Interviewer: One asparagine, in a helix of small ribosomal subunit protein uS19, is touched by both chains of our starting antibody Fv.

The target is: MRSQKKGPFIDTHVLAKIEDMNNRNEKKVVRTWSRRSTIIPEMVGHTLAVHNGKKFIPVYVTENMVGHKLGEFSFTRQFKGHSVKAATETAAKPAR

The starting design is: VH: QVQLVQSGAEVKKPGASVKVSCKASGYTITDHNMNWVRQAPRQGLEWMGMIYHFGDYTRYAQKFKDRVTMTRDTSTSTVYMELSSLRSEDTAVYYCARAYRERGLGNYIDYWGQGTLVTVSS VL: DIVMTQTPLSLSVTPGQPASISCRSSESLLNNNGNSLLYWYLHKPGQPPQLLIYLASNRFSGVPDRFSGSGSGTDFTLKISRVEAEDVGVYYCMQQFQAPFTFGGGTKVEIK

Modelled complex:
């Protein structure tokens, strides 16, 4: 759909590659540094290898990711540190 | 508090269209996706599609793609589902269902409307 | 399409006794961050469906701790440690991994 206002940010190289692969019905891994790009419906079913500051982390895009930023799913090993996850529980959702 | 209030029950003849409304309160509809799910009598739940929180992007189940249109009106905080060329097998309760967008975890359906019964009979 | 198989179709439970509901998917629901995109809903008579468990094992806000979800990939379980009268309704599992999103057939829970 053509928007009359600015859409979400998407790195132009990523968008072009996704569009090309969709037109050719092709599923190659796309490498990107663009953690701030918004996940759009056209990306679902593709794998984007998103740089986490250290290496490219493959992110298989599922429907539930649309509207989020690519970087949200490209984890760092030290940030995912298993022993410290319990220190700040977020089990209860805040009042919305 | 999040609430999804749907329009009232409808009776339609085969070949007609129906447009169900879903008025959202307690949040901004441009922050979260809206799904539509139906349940025919004595049947399970069936996902029809969704409208994404950004732009006017939609995703429809292939079964409904040629007959369903999902739209929204942000000024009234209302989402719509229109199903055309109705058949008797379209008799069902139609639900809107919000998908909460949680940073880092993705989207997931959290709150549902009360449902709208659509009856298609000659 | 991902087929969700839910068992049993119904349960008749004495108040205070446990209940267990199984859900199996035809394809893995596991994403790359280790979460399984499987959700449990309760549809009580006269009310909208309500979310109980998200990402296979996390209780939604306000859901009593007698409800618990477990499993990963393709096999999932919802347990109610002590069934109460207010737990009556139809329970559905749902995958939100791949469109079209699909539901299990439902499990009707009744008090005997």

How is that asparagine held?

Designer: Target Asn64 hydrogen-bonds with heavy Leu105 and heavy Asn107 and rests against light Leu37. None of these binders has been made or tested, so structures and binding effects alike are predictions. Numbering runs sequentially along each chain, and residues not marked heavy or light are the target's.

Interviewer: Does light Q96N, in CDR-L3, favour binding or disfavour it?

Designer: It slightly favours predicted binding and is kept. Glutamine only grazes Asn64, whereas the shorter asparagine settles against it and forms a backbone-to-backbone hydrogen bond, suggesting a closer fit.

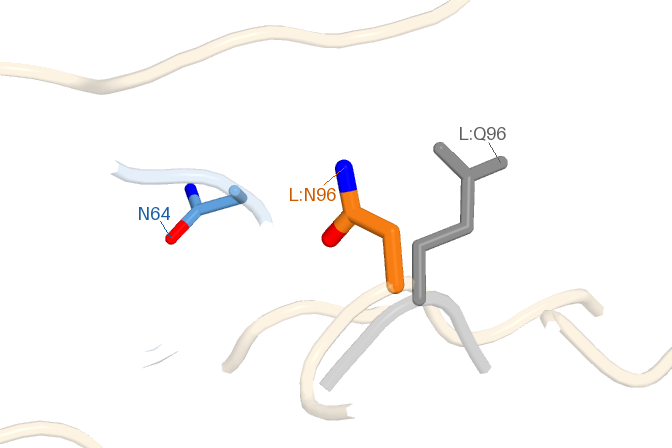
Light Q96N beside target Asn64, with the old side chain gray, the new orange and the target blue. In every panel, a dashed line is a polar contact in that particular model; a bond that most other predictions lack is treated as absent in the text.

Interviewer: Does heavy R103K, in CDR-H3, bind better or worse than the best design so far?

Designer: Worse, by prediction. Arginine lies against Glu72, while lysine meets His68 in a shifted pose. Positive charge alone apparently cannot replace arginine's reach and shape.

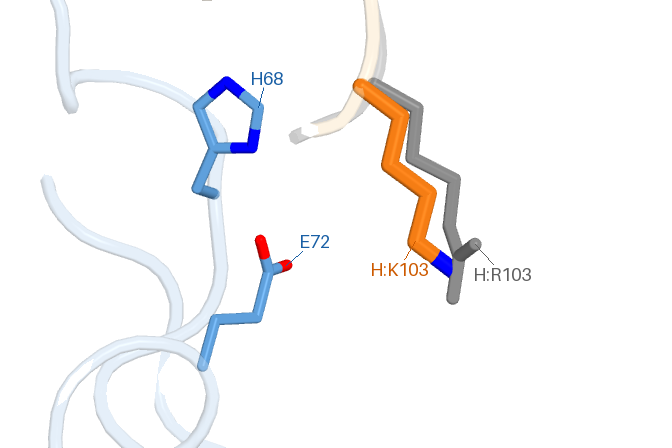
Heavy R103K with target His68 and Glu72, the old binder overlaid on the new pose.

Interviewer: Does neighbouring heavy E102H weaken or strengthen binding?

Designer: Neither; predicted binding is steady, so glutamate stays. It hardly reaches the target, while histidine contacts Thr90 and hydrogen-bonds to the backbones of Ala87 and Ala91. These additions near the target's tail bring no evident gain.

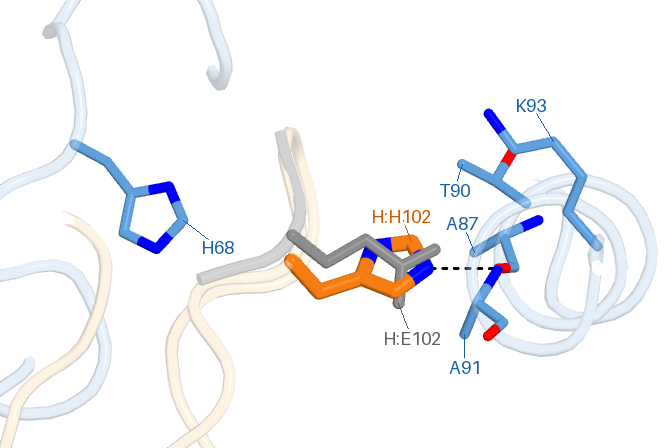
Heavy E102H with target Ala87, Thr90 and Ala91.

Interviewer: Is heavy R59Y, in CDR-H2, favourable or unfavourable?

Designer: Neither, the prediction suggests, and arginine stays. Tyrosine gives up a salt bridge to Glu63 and a hydrogen bond to Pro41's backbone, finding no stable partner. Nearby aromatic residues gain contacts as the pose moves, perhaps compensating.

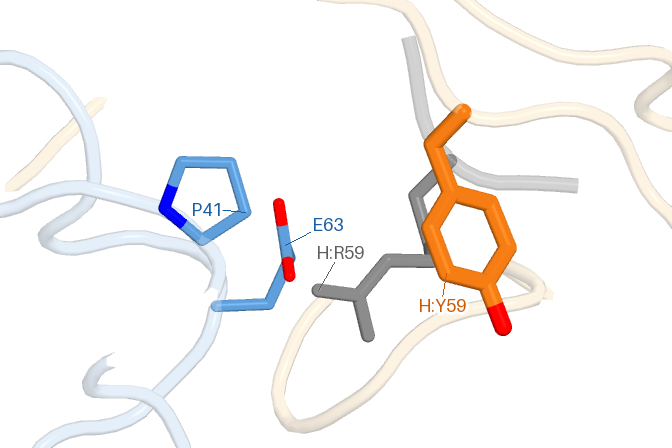
Heavy R59Y with target Pro41 and Glu63.

Interviewer: Tell me whether light N33I, in CDR-L1, leaves binding better or worse.

Designer: Slightly better as modelled, and it carries forward. Asparagine merely brushes Phe75, but isoleucine packs against it, plausibly because a nonpolar side chain suits the aromatic ring.

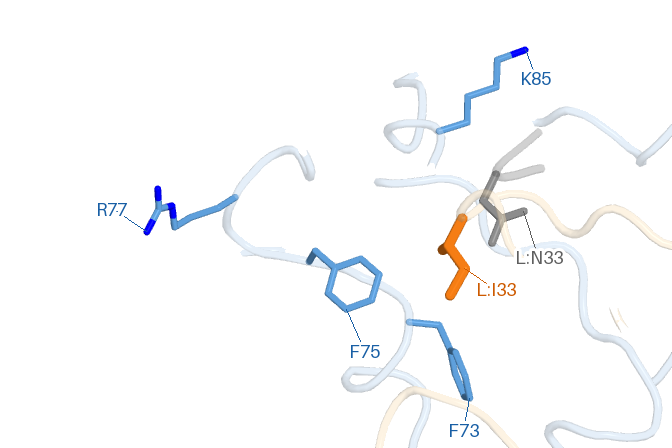
Light N33I with target Phe73 and Phe75.

Interviewer: Does heavy T28N + light N96E + light Q98H weaken or strengthen binding?

Designer: It weakens predicted binding. Heavy position 28 has no lasting contact either way, and light His98 gains a hydrogen bond to Tyr60. Light Glu96 loses the backbone bond to Asn64, a plausible cost, though this variant cannot separate the three.

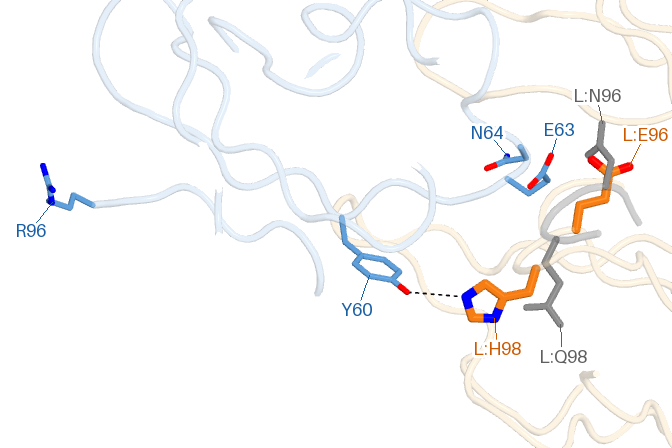
Light N96E + light Q98H with target Tyr60, Glu63 and Asn64.

Interviewer: Does heavy Y57F + light N32S + light I33N favour binding or disfavour it?

Designer: Neither, by prediction, so none is kept. Heavy Phe57 lets go of Pro41, light Ser32 bonds to the backbone of Tyr60 instead of Pro58, and light Asn33 reaches Phe79 and Gly81 as well as Phe75. Gains and losses may cancel.

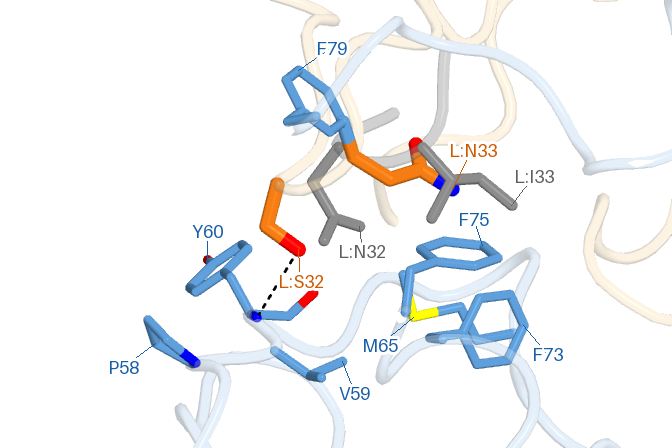
Light N32S + light I33N with target Pro58, Tyr60, Phe75 and Phe79.

Interviewer: Is binding better or worse with light N32W?

Designer: It is predicted to be worse. Tryptophan spreads over Ile57, Val59, Met65, Phe73 and Phe75, but the hydrogen bond to Pro58 disappears and the pose moves. Accommodating the ring may cost more than the hydrophobic contact returns.

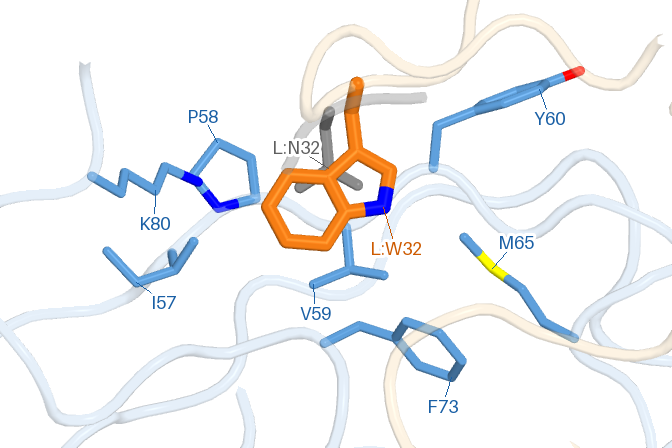
Light N32W with target Ile57, Pro58, Val59, Met65 and Phe73.

Interviewer: Does heavy Y52L + heavy Y57L + light N32W weaken or strengthen binding?

Designer: It slightly strengthens modelled binding, and all three carry forward. Heavy Leu52 retains Pro41 and Val66 but loses tyrosine's hydrogen bond to Glu63. Heavy Leu57 leaves Pro41, and light Trp32 covers much the same hydrophobic patch. Since tryptophan alone does harm, the leucines together seem to help, though their contacts don't show why.

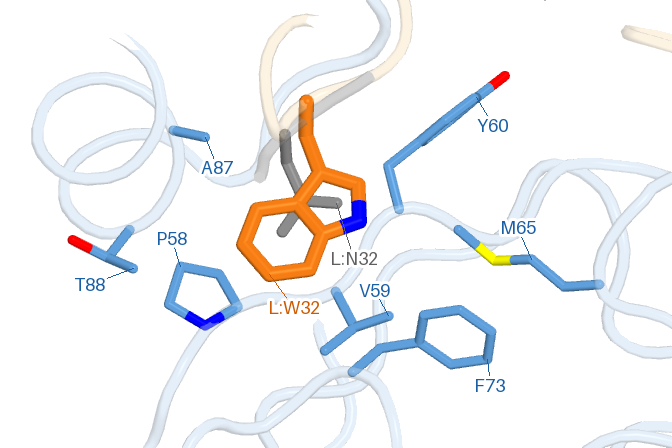
Light N32W with target Val59, Tyr60, Met65 and Phe73.

Interviewer: Does heavy R103K + heavy G106Y + light N96T favour binding or disfavour it?

Designer: It strongly disfavours predicted binding, and no reliable pose emerges. Heavy Gly106 lies near Asn64, His68 and Phe73, where tyrosine might not fit. But the other changes replace partners of Glu72 and Asn64, so the cause is uncertain.

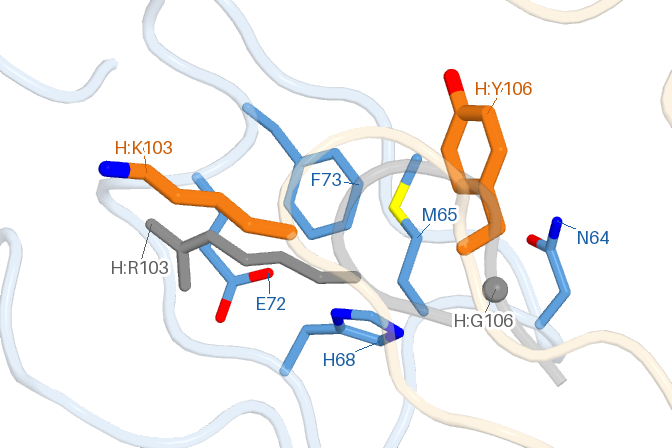
Heavy R103K + heavy G106Y with target Asn64, His68, Glu72 and Phe73.

Interviewer: Tell me whether heavy L105R, in CDR-H3, leaves binding better or worse.

Designer: Far worse in the prediction. The leucine's backbone hydrogen-bonds to Asn64, and with arginine the complex is too uncertain for contacts to explain the loss.

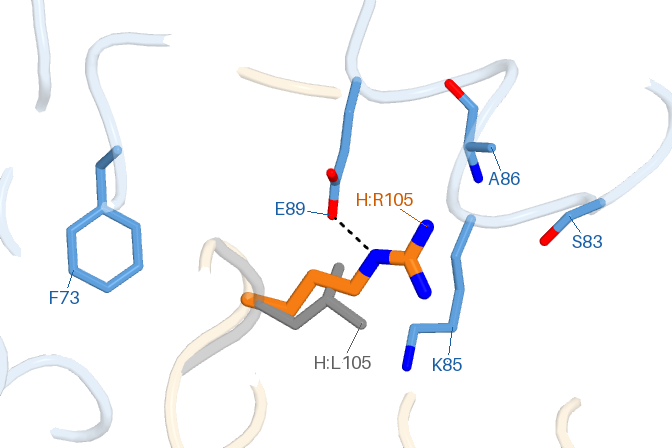
Heavy L105R with target Phe73, Lys85 and Ala86, the old binder overlaid on the new pose.

Interviewer: Does light W32S weaken or strengthen binding?

Designer: It strengthens predicted binding, giving the best design so far. Serine abandons tryptophan's hydrophobic patch and only skims Pro58 and Tyr60. The pose adjusts and heavy Gly106 regains a backbone hydrogen bond to His68, so removing bulk may let the other loops sit better.

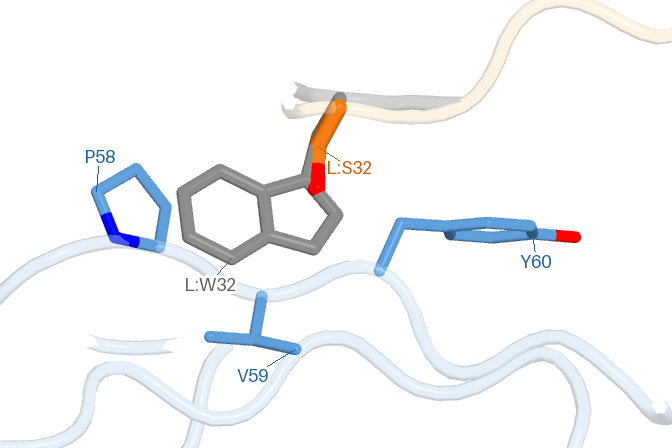
Light W32S with target Pro58, Val59 and Tyr60, the old binder overlaid on the new pose.

Interviewer: Is heavy G104I favourable or unfavourable?

Designer: Neither, as computed, so glycine stays. Isoleucine trades the backbone hydrogen bond to Glu72 for packing against Phe79, Ala87, Thr90 and Ala91, apparently an even exchange.

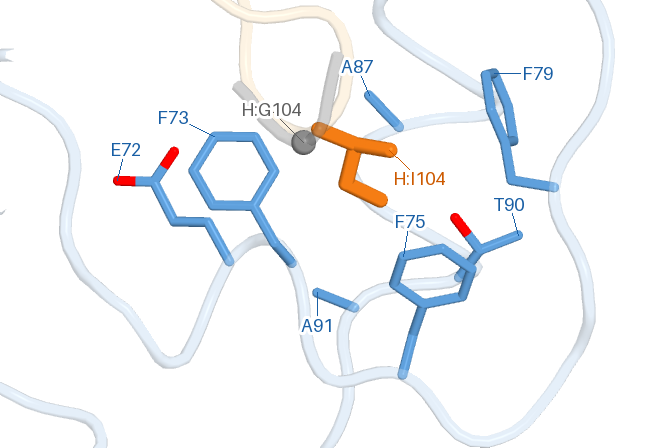
Heavy G104I with target Glu72, Phe79, Ala87, Thr90 and Ala91.

Interviewer: Does light N96E alone leave binding better or worse?

Designer: Far worse, by prediction. Glutamate keeps the backbone bond to Asn64 but no longer packs against it, and the pose moves. A longer, negatively charged side chain may be unwelcome so near Glu63.

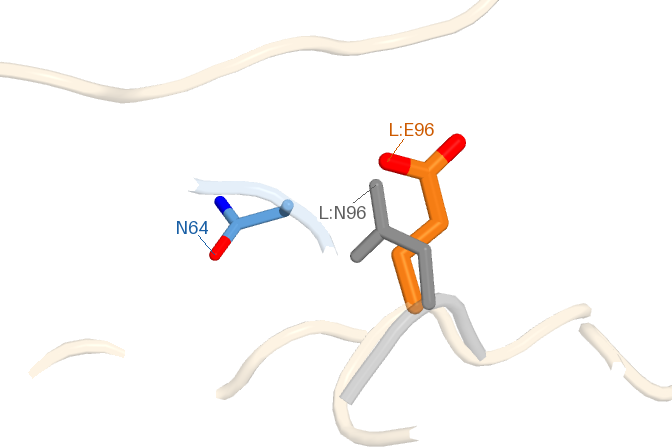
Light N96E with target Asn64, the old binder overlaid on the new pose.

Interviewer: Does heavy L52Y + heavy R101K + heavy L105R weaken or strengthen binding?

Designer: Neither; modelled binding holds steady, and none is adopted. Heavy Tyr52 recovers its bond to Glu63, and heavy Lys101 keeps His68 while bonding to Gly67's backbone. Heavy Arg105 leaves Asn64 for Thr90 in a shifted pose. That arginine is very damaging alone, so its effect seems to depend on the surrounding sequence.

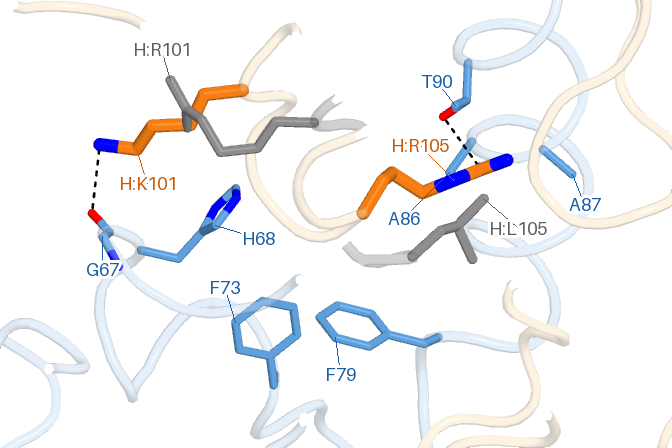
Heavy R101K + heavy L105R with target Gly67, His68 and Thr90.

Interviewer: Does light L37H, in CDR-L1, favour binding or disfavour it?

Designer: It disfavours predicted binding. Leucine rests on Thr62 and Asn64, while histidine loses Thr62 and hydrogen-bonds to Asn64. Meanwhile Asn64 loses its bond to heavy Leu105 and its packing with light Asn96, so the new bond may come at its neighbours' expense.

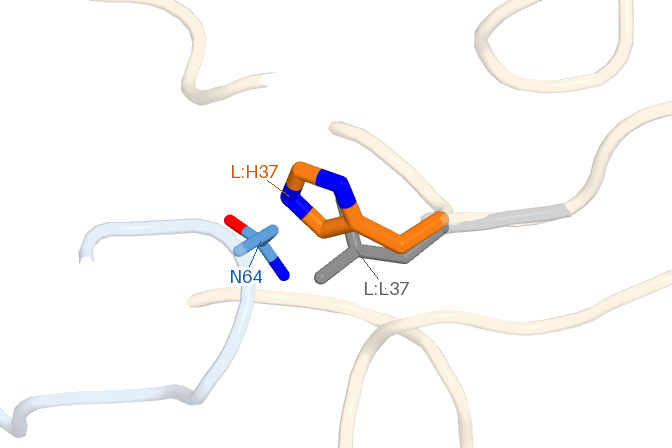
Light L37H with target Asn64, the old binder overlaid on the new pose.

Interviewer: Is binding better or worse with light Q98K, in CDR-L3?

Designer: About equal in the prediction, so glutamine stays. Both side chains only graze Glu63, and the added positive charge finds no salt bridge.

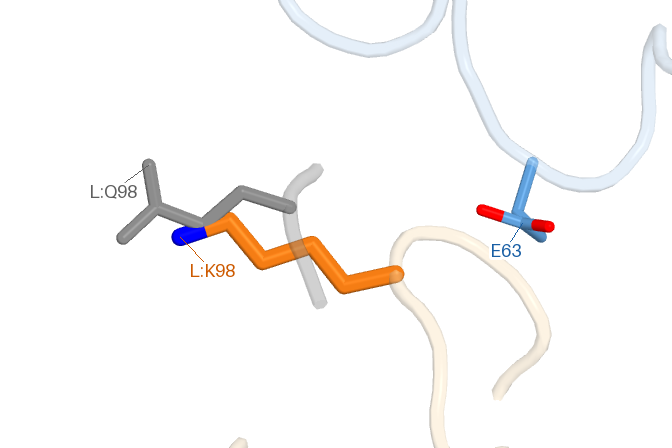
Light Q98K with target Glu63.

Interviewer: Does heavy L57R, in CDR-H2, weaken or strengthen binding?

Designer: It strengthens predicted binding and is kept. Leucine has no stable partner, whereas arginine reaches Glu42 and forms a salt bridge. The other contacts are unchanged, which makes that charge pair the likely reason.

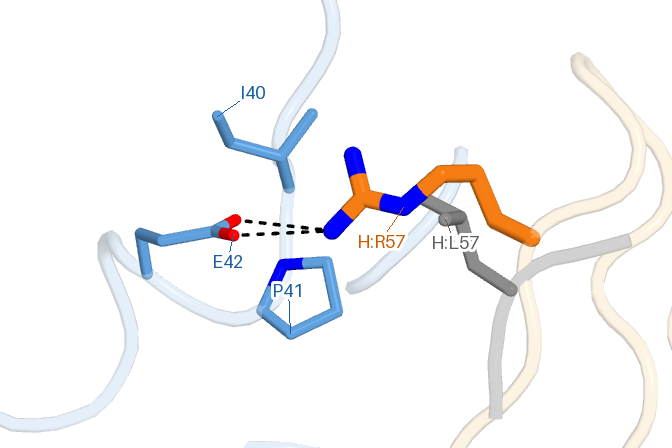
Heavy L57R with target Ile40, Pro41 and Glu42.

Interviewer: Does light N96H favour binding or disfavour it?

Designer: It disfavours binding as modelled. Histidine preserves the Asn64 contacts and adds Glu63, but heavy Met50 loses Glu63 and light Ile33 loses Phe75. The larger ring may unsettle the surrounding fit.

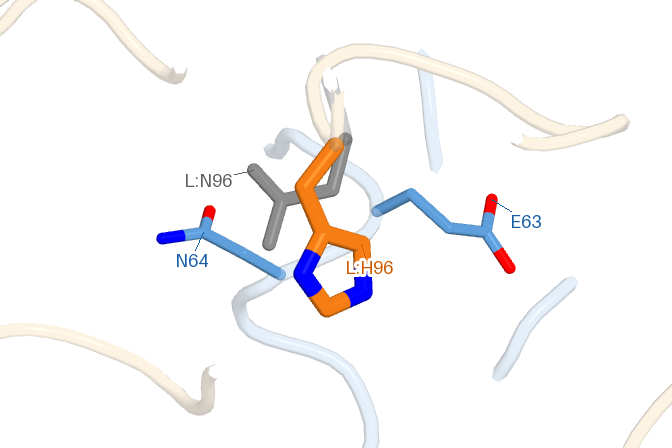
Light N96H with target Glu63 and Asn64.

Interviewer: Which design comes out best overall?

Designer: The one carrying heavy Y52L + heavy Y57R + light N32S + light N33I + light Q96N. It is predicted to bind far better than the start, with a confidently modelled interface.

Its sequence is: VH: QVQLVQSGAEVKKPGASVKVSCKASGYTITDHNMNWVRQAPRQGLEWMGMILHFGDRTRYAQKFKDRVTMTRDTSTSTVYMELSSLRSEDTAVYYCARAYRERGLGNYIDYWGQGTLVTVSS VL: DIVMTQTPLSLSVTPGQPASISCRSSESLLNSIGNSLLYWYLHKPGQPPQLLIYLASNRFSGVPDRFSGSGSGTDFTLKISRVEAEDVGVYYCMQNFQAPFTFGGGTKVEIK

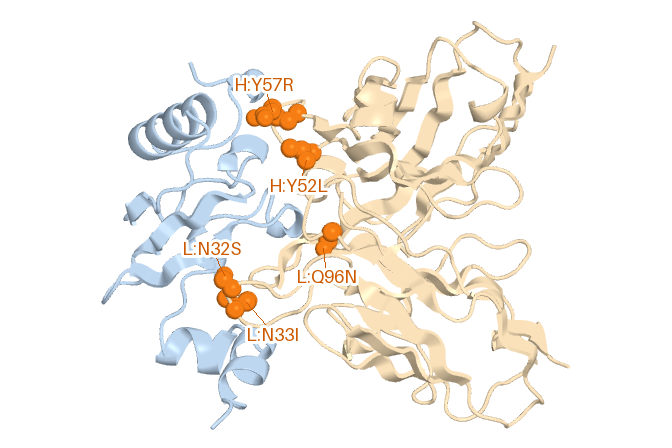
The final complex, with the target pale blue, the binder pale orange and side chains that differ from the start as orange spheres.

Interviewer: What does this target want from a binder?

Designer: The predictions favour a close fit around Asn64, supplied by heavy Asn107, the backbone of heavy Leu105, a compact, neutral asparagine at light 96 and a nonpolar leucine at light 37.

Around that centre, they favour arginines facing the target's glutamates. Heavy Arg57 pairs with Glu42, and heavy Arg103 lies against Glu72. Heavy Arg59 pairs with Glu63, although tyrosine does about as well there. Nonpolar patches suit nonpolar partners: light Ile33 on Phe75, heavy Leu52 on Pro41 and Val66, and heavy Phe54 on Pro8 and Ile40. At light 32, a small serine is preferred to tryptophan despite touching less of the target.

The predictions argue against glutamate or histidine at light 96, histidine at light 37, lysine at heavy 103 and arginine introduced alone at heavy 105. Extra contacts with the target's tail bring no clear benefit. They favour adding a well-matched partner at the edge of the site while leaving the fit around Asn64 intact.